# A nanobody against a Psychrobacter glutaredoxin family protein

The starting design is a 119-residue nanobody that rests all three of its CDR loops on a glutaredoxin family protein from Psychrobacter. Structures and binding changes here are computed by a model that rates predicted interfaces, and none is measured.

Target: MHNDNNIEVLRARVIAASPNLNTTENSNQWWLLGTSGCHLCDIAEQIITQFQAVQPISYQYVDIADFDETLMMEFATTIPVILTPSKRLDYPFSVMDLQQLLAHN

Starting nanobody: QVQLVESGGGLVQAGGSLRLSCAASGYTGSILIMGWYRQAPGKERELVAGILVGVGKTYYADSVKGRFTISRDNAKNTVYLQMNSLKPEDTAVYYCAALDNGYVRKLYWGQGTQVTVSS

Predicted structure:
């Protein structure tokens, strides 16, 4: 109960803070939170691309620099972060972690 | 591999101004955030201001908004904190911080510089 409620609130804040975000609620539509100059975010995109070769997910890159200060600071020290409709996954993660994320979504 | 050296602290009367500097050296190419924290005696270290290095977006604690300004000289890997309208409650040790987000996420701290605001 508590973990699903927390992610729904967090996603609503991200939607409100990101005017260019596609807000279609598709369970196979993931968000990768990052920003320019984030080398770990580049690594995360490579991992997600490897995962896309075997699983039918899509993702949108969400730049936390577009957020208001309060929300940006909640992510600034943890990016890259994947948000799904029901889960949050912070780096580090592997293709196996993405398989588990999708299976438990 | 990242060293941070602060300067510019000191004693100042309430209402006055100070400018802090923090120079970063070493392997600085993957620094994502530079900023300032402060710690007053008996209190926890708290965020003051920060800058997202790539796009230059700044952010501030509510207690300093409108009085403090963070800026960065990209060519020198140096950030500044211009502190205006100083109050006795701004008295603290001010620490420069840098978040390196290359292949291992790592937060680096400077040695700290004392700011004392007298009434």
């Amino acid at each position: 109960m508590h973990n699903d409620n927390n992610i729904e609130v967090l996603r609503a804040r991200v939607i409100a803070a990101s005017p260019n975000l596609n807000t279609t609620e598709n369970s196979n539509q993931w968000w990768l939170l990052g920003t320019s100059g984030c080398h770990l975010c580049d690594i995360a995109e490579q991992i997600i691309t490897q995962f896309q070769a075997v699983q039918p997910i899509s993702y949108q890159y969400v730049d936390i620099a577009d957020f208001d200060e309060t929300l940006m600071m909640e992510f600034a020290t943890t990016i890259p972060v994947i948000l799904t409709p029901s889960k949050r996954l912070d780096y580090p993660f592997s293709v196996m972690d993405l398989q588990q994320l999708l299976a438990h979504n | 591999q990242v060293q941070l050296v602060e300067s510019g602290g000191g004693l100042v009367q309430a209402g006055g101004s100070l400018r802090l500097s923090c120079a970063a050296s070493g392997y600085t190419g993957s620094i994502l955030i530079m900023g300032w924290y402060r710690q007053a005696p008996g209190k926890e270290r708290e965020l003051v201001a920060g800058i997202l290095v790539g796009v230059g977006k700044t952010y501030y604690a509510d207690s300093v908004k409108g009085r403090f300004t963070i800026s960065r000289d990209n060519a020198k890997n140096t950030v500044y904190l211009q502190m205006n309208s100083l109050k006795p409650e701004d008295t603290a040790v001010y620490y420069c911080a840098a978040l390196d987000n290359g292949y291992v996420r790592k937060l680096y701290w400077g040695q700290g510089t004392q700011v004392t605001v007298s009434s």

Numbering runs sequentially along each chain, with no antibody scheme. The nanobody's CDR1 lies against target Cys38, Ala76 and Ile79. CDR2 covers the target's Ala65 to Met73 stretch, where framework Lys65 forms a salt bridge with target Glu69. CDR3 reaches target Leu40 and the Thr77 to Ile79 loop.

Each round mutates the template, meaning the best design so far, and is compared with it. Mutated positions always belong to the nanobody, and their contacts to the target.

## CDR3 and the neighboring loops

Round 1 is Gly54Ala + Tyr103Arg. Gly54 only grazes Ser36, and Tyr103 brushes Leu40 and Ile43. The pair is computed to be favorable and becomes the template. Ala54 now sits against Ser36, while Arg103 just skims Leu40. The added methyl may fill a small gap, though neither mutation is tested alone.

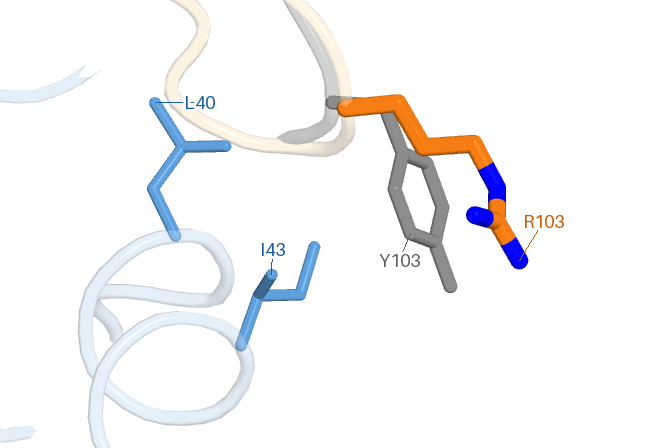
Tyr103Arg near target Leu40 and Ile43, with the old side chain gray, the new one orange and target residues blue. Each close-up shows one of several predicted models, with close polar atoms joined by dashes; the text goes by what most predictions agree on, which may be fewer bonds.

Round 2 tries Ile33Arg + Arg103Tyr, where Ile33 rests on Ala76 and Arg103 is marginally in touch with Leu40. The result is a predicted loss. Arg33 shifts to Thr77, and Tyr103 meets His39 and Ile43, while nanobody Ser30 leaves His39. A long, charged side chain may fit poorly beside Ala76.

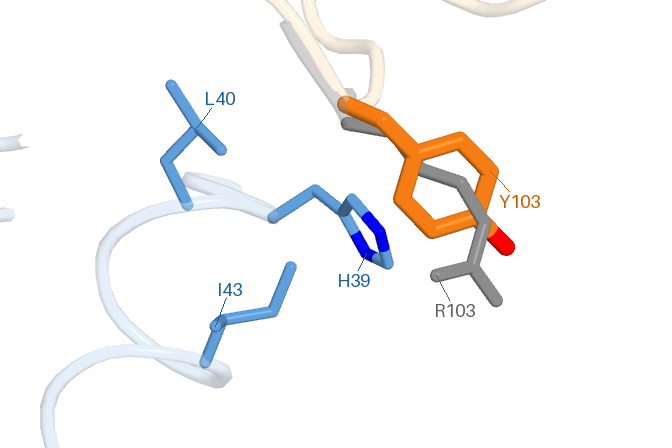
Arg103Tyr beside target His39, Leu40 and Ile43.

Round 3 brings Val104Tyr + Arg105Ser. Val104 grazes Leu40, while Arg105 lies against Thr78 and hydrogen-bonds to the backbone of Thr77, Thr78, Ile79 and Tyr91. This design is predicted to bind much more weakly, and the model cannot place it reliably. Serine is probably too short to replace arginine's spread of hydrogen bonds.

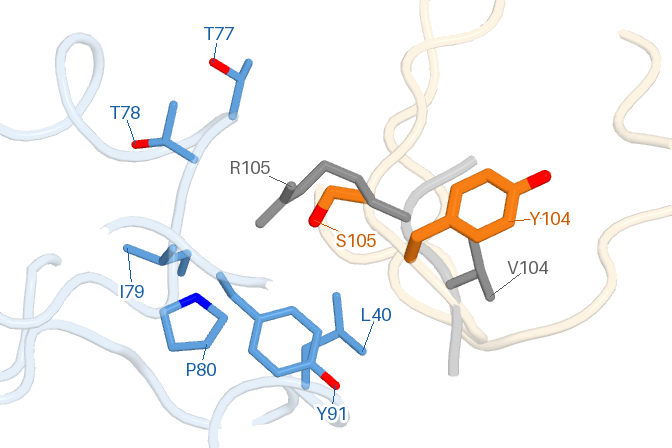
Val104Tyr + Arg105Ser by target Leu40, Thr77 to Pro80 and Tyr91.

Round 4 combines Tyr59Asn + Leu99Phe + Arg105His. Tyr59 covers Glu69, Met72 and Met73, Leu99 touches Thr77, and Arg105 holds the loop backbone. The set is computed to be unfavorable. Asn59 and Phe99 keep the same partners. His105 contacts Leu40 and Thr78 but hydrogen-bonds only to Ile79, a plausible source of the loss.

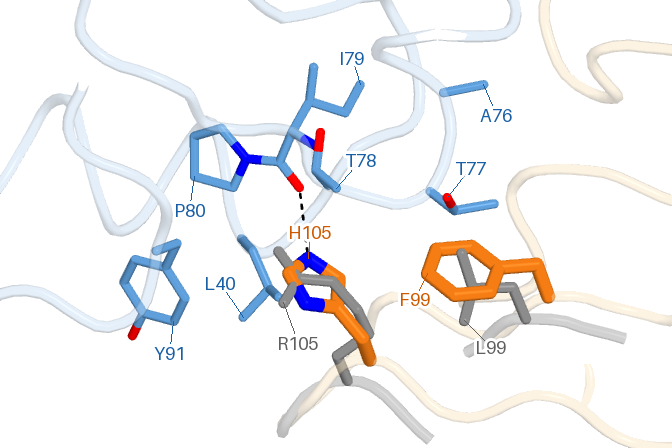
Leu99Phe + Arg105His near target Leu40, Thr77 to Ile79 and Tyr91.

Round 5 makes Ile33Leu + Gly102Ala, changing the Ala76 contact and a glycine that skims His39, Leu40 and Ile43. A predicted loss follows. Leu33 moves to Met73, and Ala102 has no lasting contact. Some contacts appear elsewhere, but nanobody Leu32 loses Ile79 and Leu52 loses Met72, suggesting that even these modest changes reseat the loops.

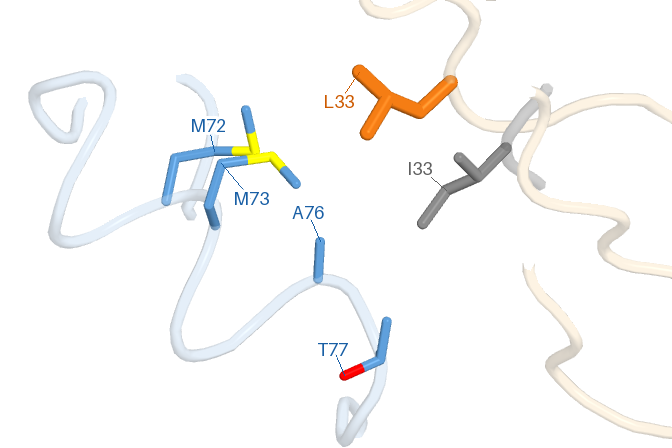
Ile33Leu among target Met72, Met73, Ala76 and Thr77.

Round 6 is Ser30Asp + Asn101Met. Ser30 touches His39. Asn101 lies against Leu40, shares a backbone-to-backbone hydrogen bond with it, and also bonds to the Ile79 backbone. The predicted loss is large. Asp30 hardly reaches His39, and Met101 keeps the Leu40 interactions but only leans on Ile79. Methionine cannot replace an amide's hydrogen bond, which may matter here.

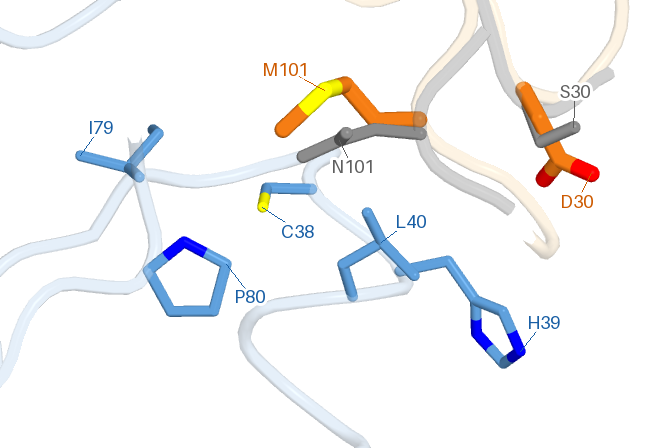
Ser30Asp + Asn101Met near target His39, Leu40 and Ile79.

## CDR1 and CDR2 along the target's helices

Round 7 tests Ile33Gln + Leu52Ile + Ala54Met, at residues touching Ala76, Met72 and Ser36 respectively. Binding is predicted to be much weaker. Gln33 adds a hydrogen bond to the Ala76 backbone, Ile52 meets Ile64 and Met72, and Met54 moves to Gly37. However, the nanobody's Ser30, Leu32 and Tyr60 lose contacts with His39, Ile79 and Glu69, so local gains may come at the expense of overall fit.

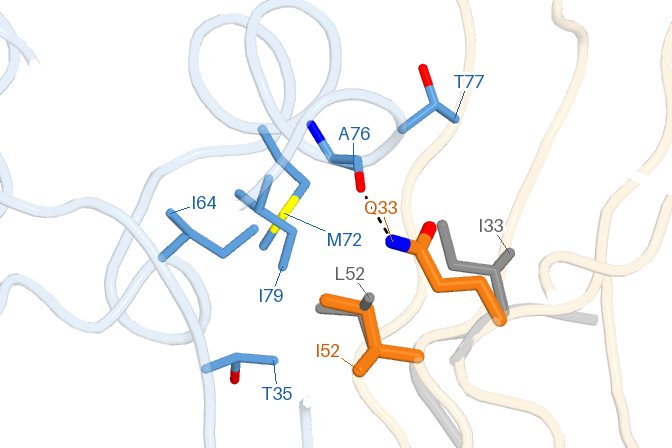
Ile33Gln + Leu52Ile near target Ile64, Met72 and Ala76.

Round 8 introduces Leu32Asn + Ile33Trp + Arg103Tyr. Leu32 nestles against Cys38 and Ile79, Ile33 against Ala76, and Arg103 grazes Leu40. Together they are computed to be unfavorable. Trp33 spreads over Met73, Ala76 and Thr77, Tyr103 stays peripheral, and Asn32 makes only glancing contacts. A small polar residue probably covers Cys38 and Ile79 less well than leucine.

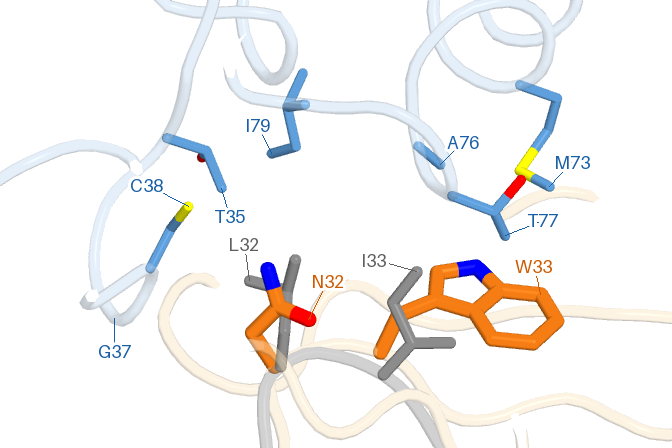
Leu32Asn + Ile33Trp by target Cys38, Met73, Ala76 and Ile79.

Round 9 pairs Lys57Met + Tyr59Arg. Lys57 hydrogen-bonds to the backbone of Ala65 and Phe67 and touches Met72, beside Tyr59 on Glu69, Met72 and Met73. The model predicts a large loss and finds no dependable binding position. Likely factors are the missing hydrogen-bond donor at 57 and a charge placed by the target's methionines.

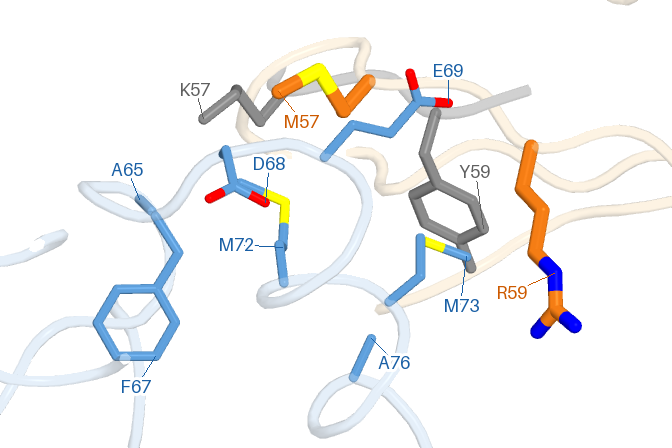
Lys57Met + Tyr59Arg near target Ala65, Phe67, Glu69, Met72 and Met73.

Round 10 is Tyr59Ile + Arg105Val, replacing the ring over the methionines and the arginine on the loop backbone. It is computed to be strongly unfavorable. Ile59 keeps its partners, but Val105 merely touches Thr77, and nanobody Asn101 loses its backbone bond to Leu40. Removing arginine's hydrogen bonds may unsettle more of CDR3.

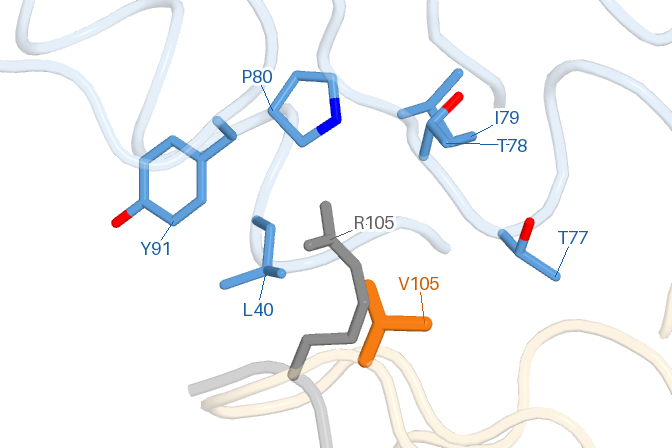
Arg105Val beside target Thr77 to Pro80 and Tyr91.

## Around the target's Thr35 to Leu40 segment

Round 11 applies Leu32Phe + Ala54Gly + Leu107Asp. Leu32 contacts Cys38 and Ile79, Ala54 contacts Ser36, and Leu107 has no regular partner. The outcome is a large predicted loss. Phe32 adds Thr35, Gly54 only brushes Ser36, and Asp107 stays off the target. These small contact changes do not explain so large a drop.

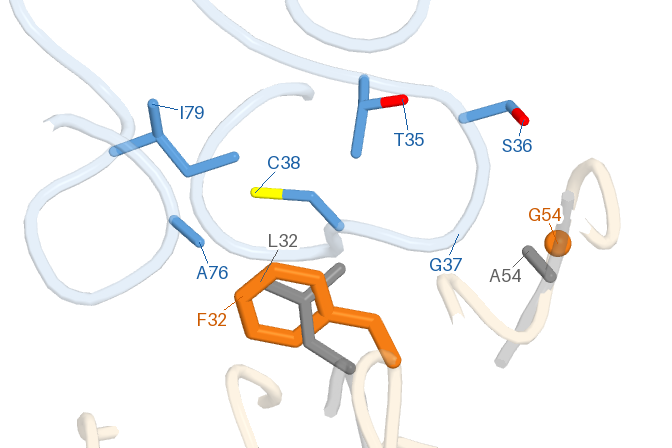
Leu32Phe + Ala54Gly near target Thr35, Ser36, Cys38 and Ile79.

Round 12 uses Ala54Phe + Leu99Tyr + Asn101Phe. The old residues touch Ser36, Thr77 and Leu40 respectively, with Asn101 also bonded to the Ile79 backbone. The variant is predicted to bind more weakly. Phe54 adds Gly37, Tyr99 stays on Thr77, and Phe101 adds Thr77 but loses the Ile79 hydrogen bond. As with methionine, extra nonpolar contact apparently fails to compensate.

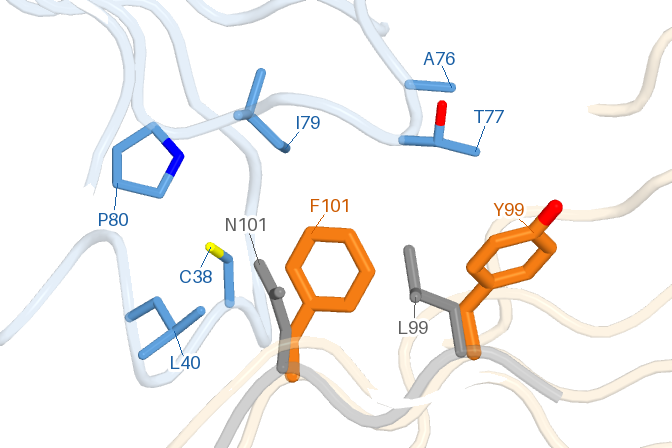
Leu99Tyr + Asn101Phe by target Leu40, Thr77 and Ile79.

Round 13 makes Ile33Ser + Gly102Ser, at the Ala76 contact and the glycine skimming His39, Leu40 and Ile43. This is computed to be unfavorable. Ser102 remains marginal, and Ser33 has no stable contact, probably being too small and polar to cover Ala76.

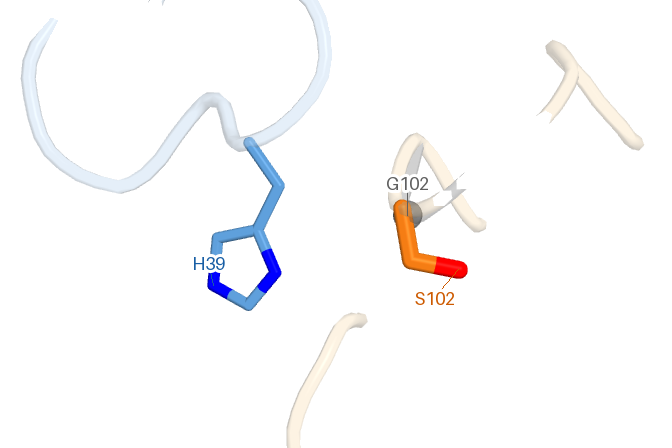
Gly102Ser next to target His39.

Round 14 tries Ala54Gly + Val55Ile. Ala54 sits on Ser36, and Val55 lightly touches Thr35, Ser36 and Ala65. The model gives a predicted loss. Gly54 drops its contact and Ile55 stays at the fringe, which fits a useful role for alanine's methyl.

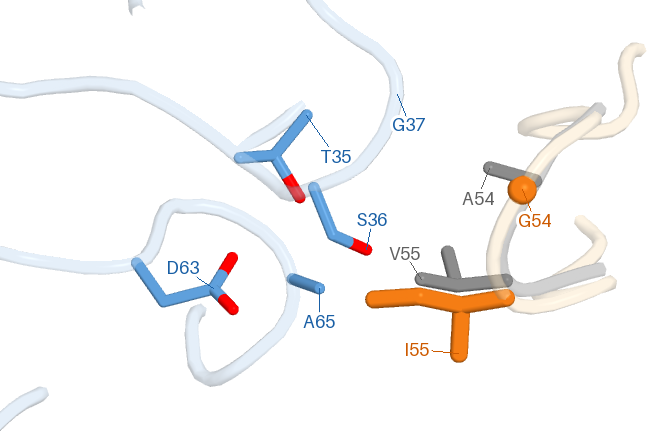
Ala54Gly + Val55Ile near target Thr35, Ser36 and Ala65.

## CDR2 and the contacts on either side

Round 15 is Val55Thr + Tyr59Val + Arg105Tyr. Val55 is peripheral, Tyr59 covers Glu69 and the methionines, and Arg105 bonds to the loop backbone. Much weaker binding is predicted, with no trustworthy model of the complex. Disturbing the CDR2 and CDR3 footholds together may leave too little to orient the nanobody.

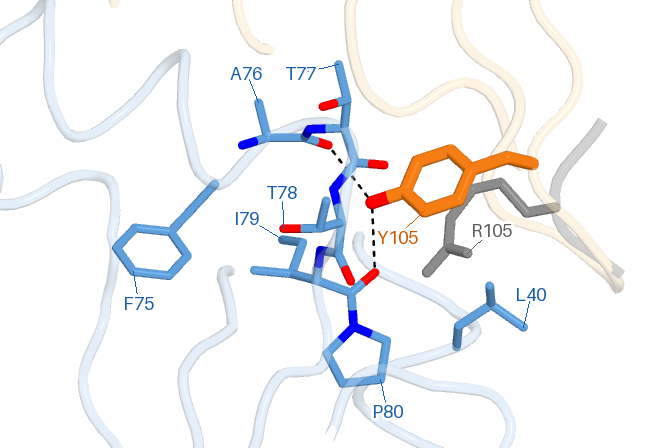
Arg105Tyr near target Leu40 and Thr77 to Pro80.

Round 16 combines Ile33Val + Lys57Arg + Thr58Ser. Ile33 touches Ala76, Lys57 bonds to the Ala65 and Phe67 backbone and touches Met72, and Thr58 grazes Glu69 and Met72. This design is predicted to bind more tightly and becomes the template. Each new residue keeps its partners, while nanobody Leu47, Val55 and Tyr59 gain contact with Met73, Ala65 and Ala76 respectively. Slightly smaller side chains at 33 and 58 may allow closer seating, but no single mutation can be credited.

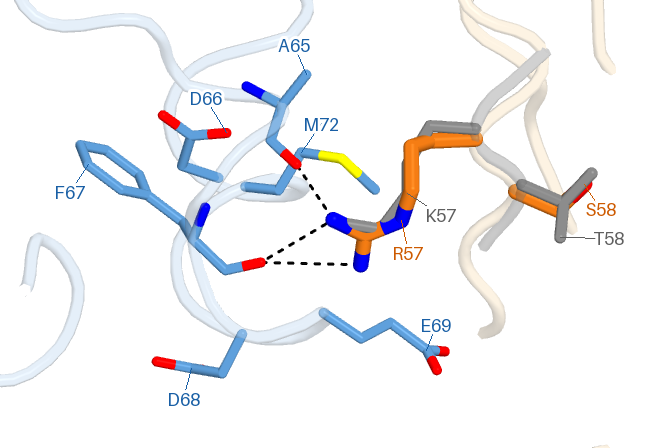
Lys57Arg + Thr58Ser by target Ala65, Phe67, Glu69 and Met72.

Round 17 reverts earlier changes with Ala54Gly + Arg57Lys + Arg103Tyr. Ala54 touches Ser36, Arg57 bonds to Ala65 and Phe67, and Arg103 brushes Leu40. The result is a predicted loss. Lys57 keeps those bonds and Tyr103 is marginal, but Gly54 leaves Ser36. Nanobody Ser30 also loses His39, and the Lys65 salt bridge to Glu69 disappears, either of which could contribute.

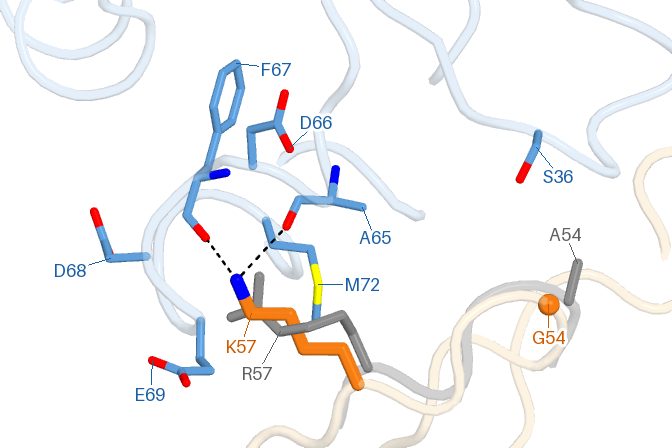
Ala54Gly + Arg57Lys near target Ser36, Ala65 and Phe67.

Round 18 tests Leu52Ile + Gly102Asp. Leu52 lies against Ile64 and Met72, and Gly102 skims His39, Leu40 and Ile43. The pair is computed to be strongly unfavorable. Ile52 adds Ala76 and Asp102 stays marginal, but nanobody Asn101 loses its backbone bond to Leu40 and Ala54 leaves Ser36. The CDR3 turn may need glycine's flexibility, though isoleucine's branching could also cost something.

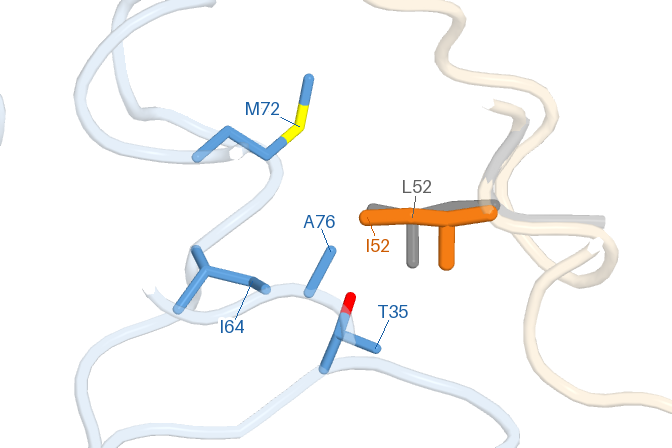
Leu52Ile among target Ile64, Met72 and Ala76.

Round 19 makes Val33Tyr + Arg57Trp, replacing the Ala76 contact and the donor to the Ala65 and Phe67 backbone. The predicted loss is large, and the nanobody's placement becomes uncertain. The rings may crowd the interface, and tryptophan is unlikely to reproduce arginine's hydrogen bonds.

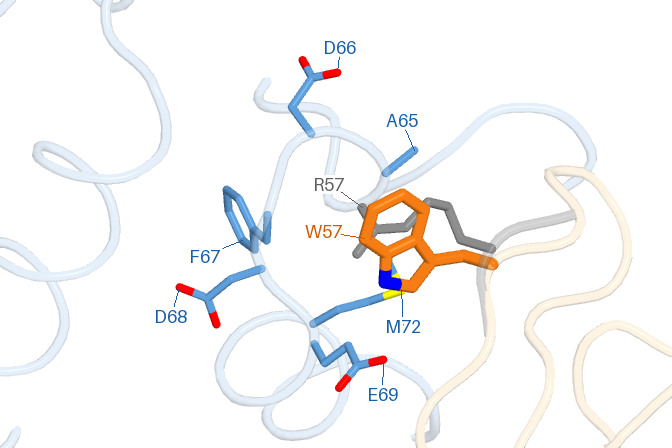
Arg57Trp beside target Ala65, Phe67 and Met72.

## What this target wants

The best design comes from round 16 and carries Ile33Val + Gly54Ala + Lys57Arg + Thr58Ser + Tyr103Arg. It is predicted to bind much more tightly than the start, with a confidently modelled interface.

Final nanobody: QVQLVESGGGLVQAGGSLRLSCAASGYTGSILVMGWYRQAPGKERELVAGILVAVGRSYYADSVKGRFTISRDNAKNTVYLQMNSLKPEDTAVYYCAALDNGRVRKLYWGQGTQVTVSS

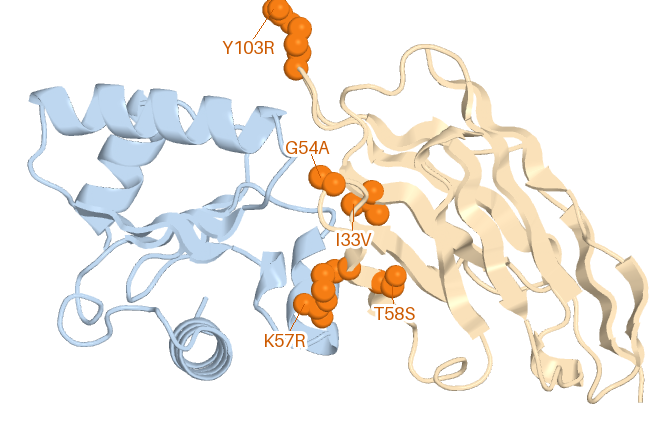
The whole final complex, with the target pale blue, the nanobody pale orange and side chains that differ from the start as orange spheres.

Every round changes several residues, so preferences at individual positions are inferences. The predictions favor hydrogen-bond donors facing the target's exposed backbone: nanobody Arg105 for Thr77 to Ile79 and Tyr91, Asn101 for Ile79, and arginine or lysine at 57 for Ala65 and Phe67.

Around these, they favor closely fitting, largely nonpolar side chains. Nanobody Leu32 covers Cys38 and Ile79, Val33 meets Ala76, Leu52 meets Ile64 and Met72, Ala54 touches Ser36, Tyr59 spans the Glu69 to Ala76 helix face, and Leu99 rests on Thr77. The favored design also keeps Gly102, Arg103 and the salt bridge from Lys65 to target Glu69.

The predictions argue against trading those donors for hydrophobic bulk, putting large or polar residues at 33, replacing Gly102, or making position 54 smaller or much larger than alanine. Added contacts alone are a poor guide, since many designs that gain some are still predicted to bind more weakly.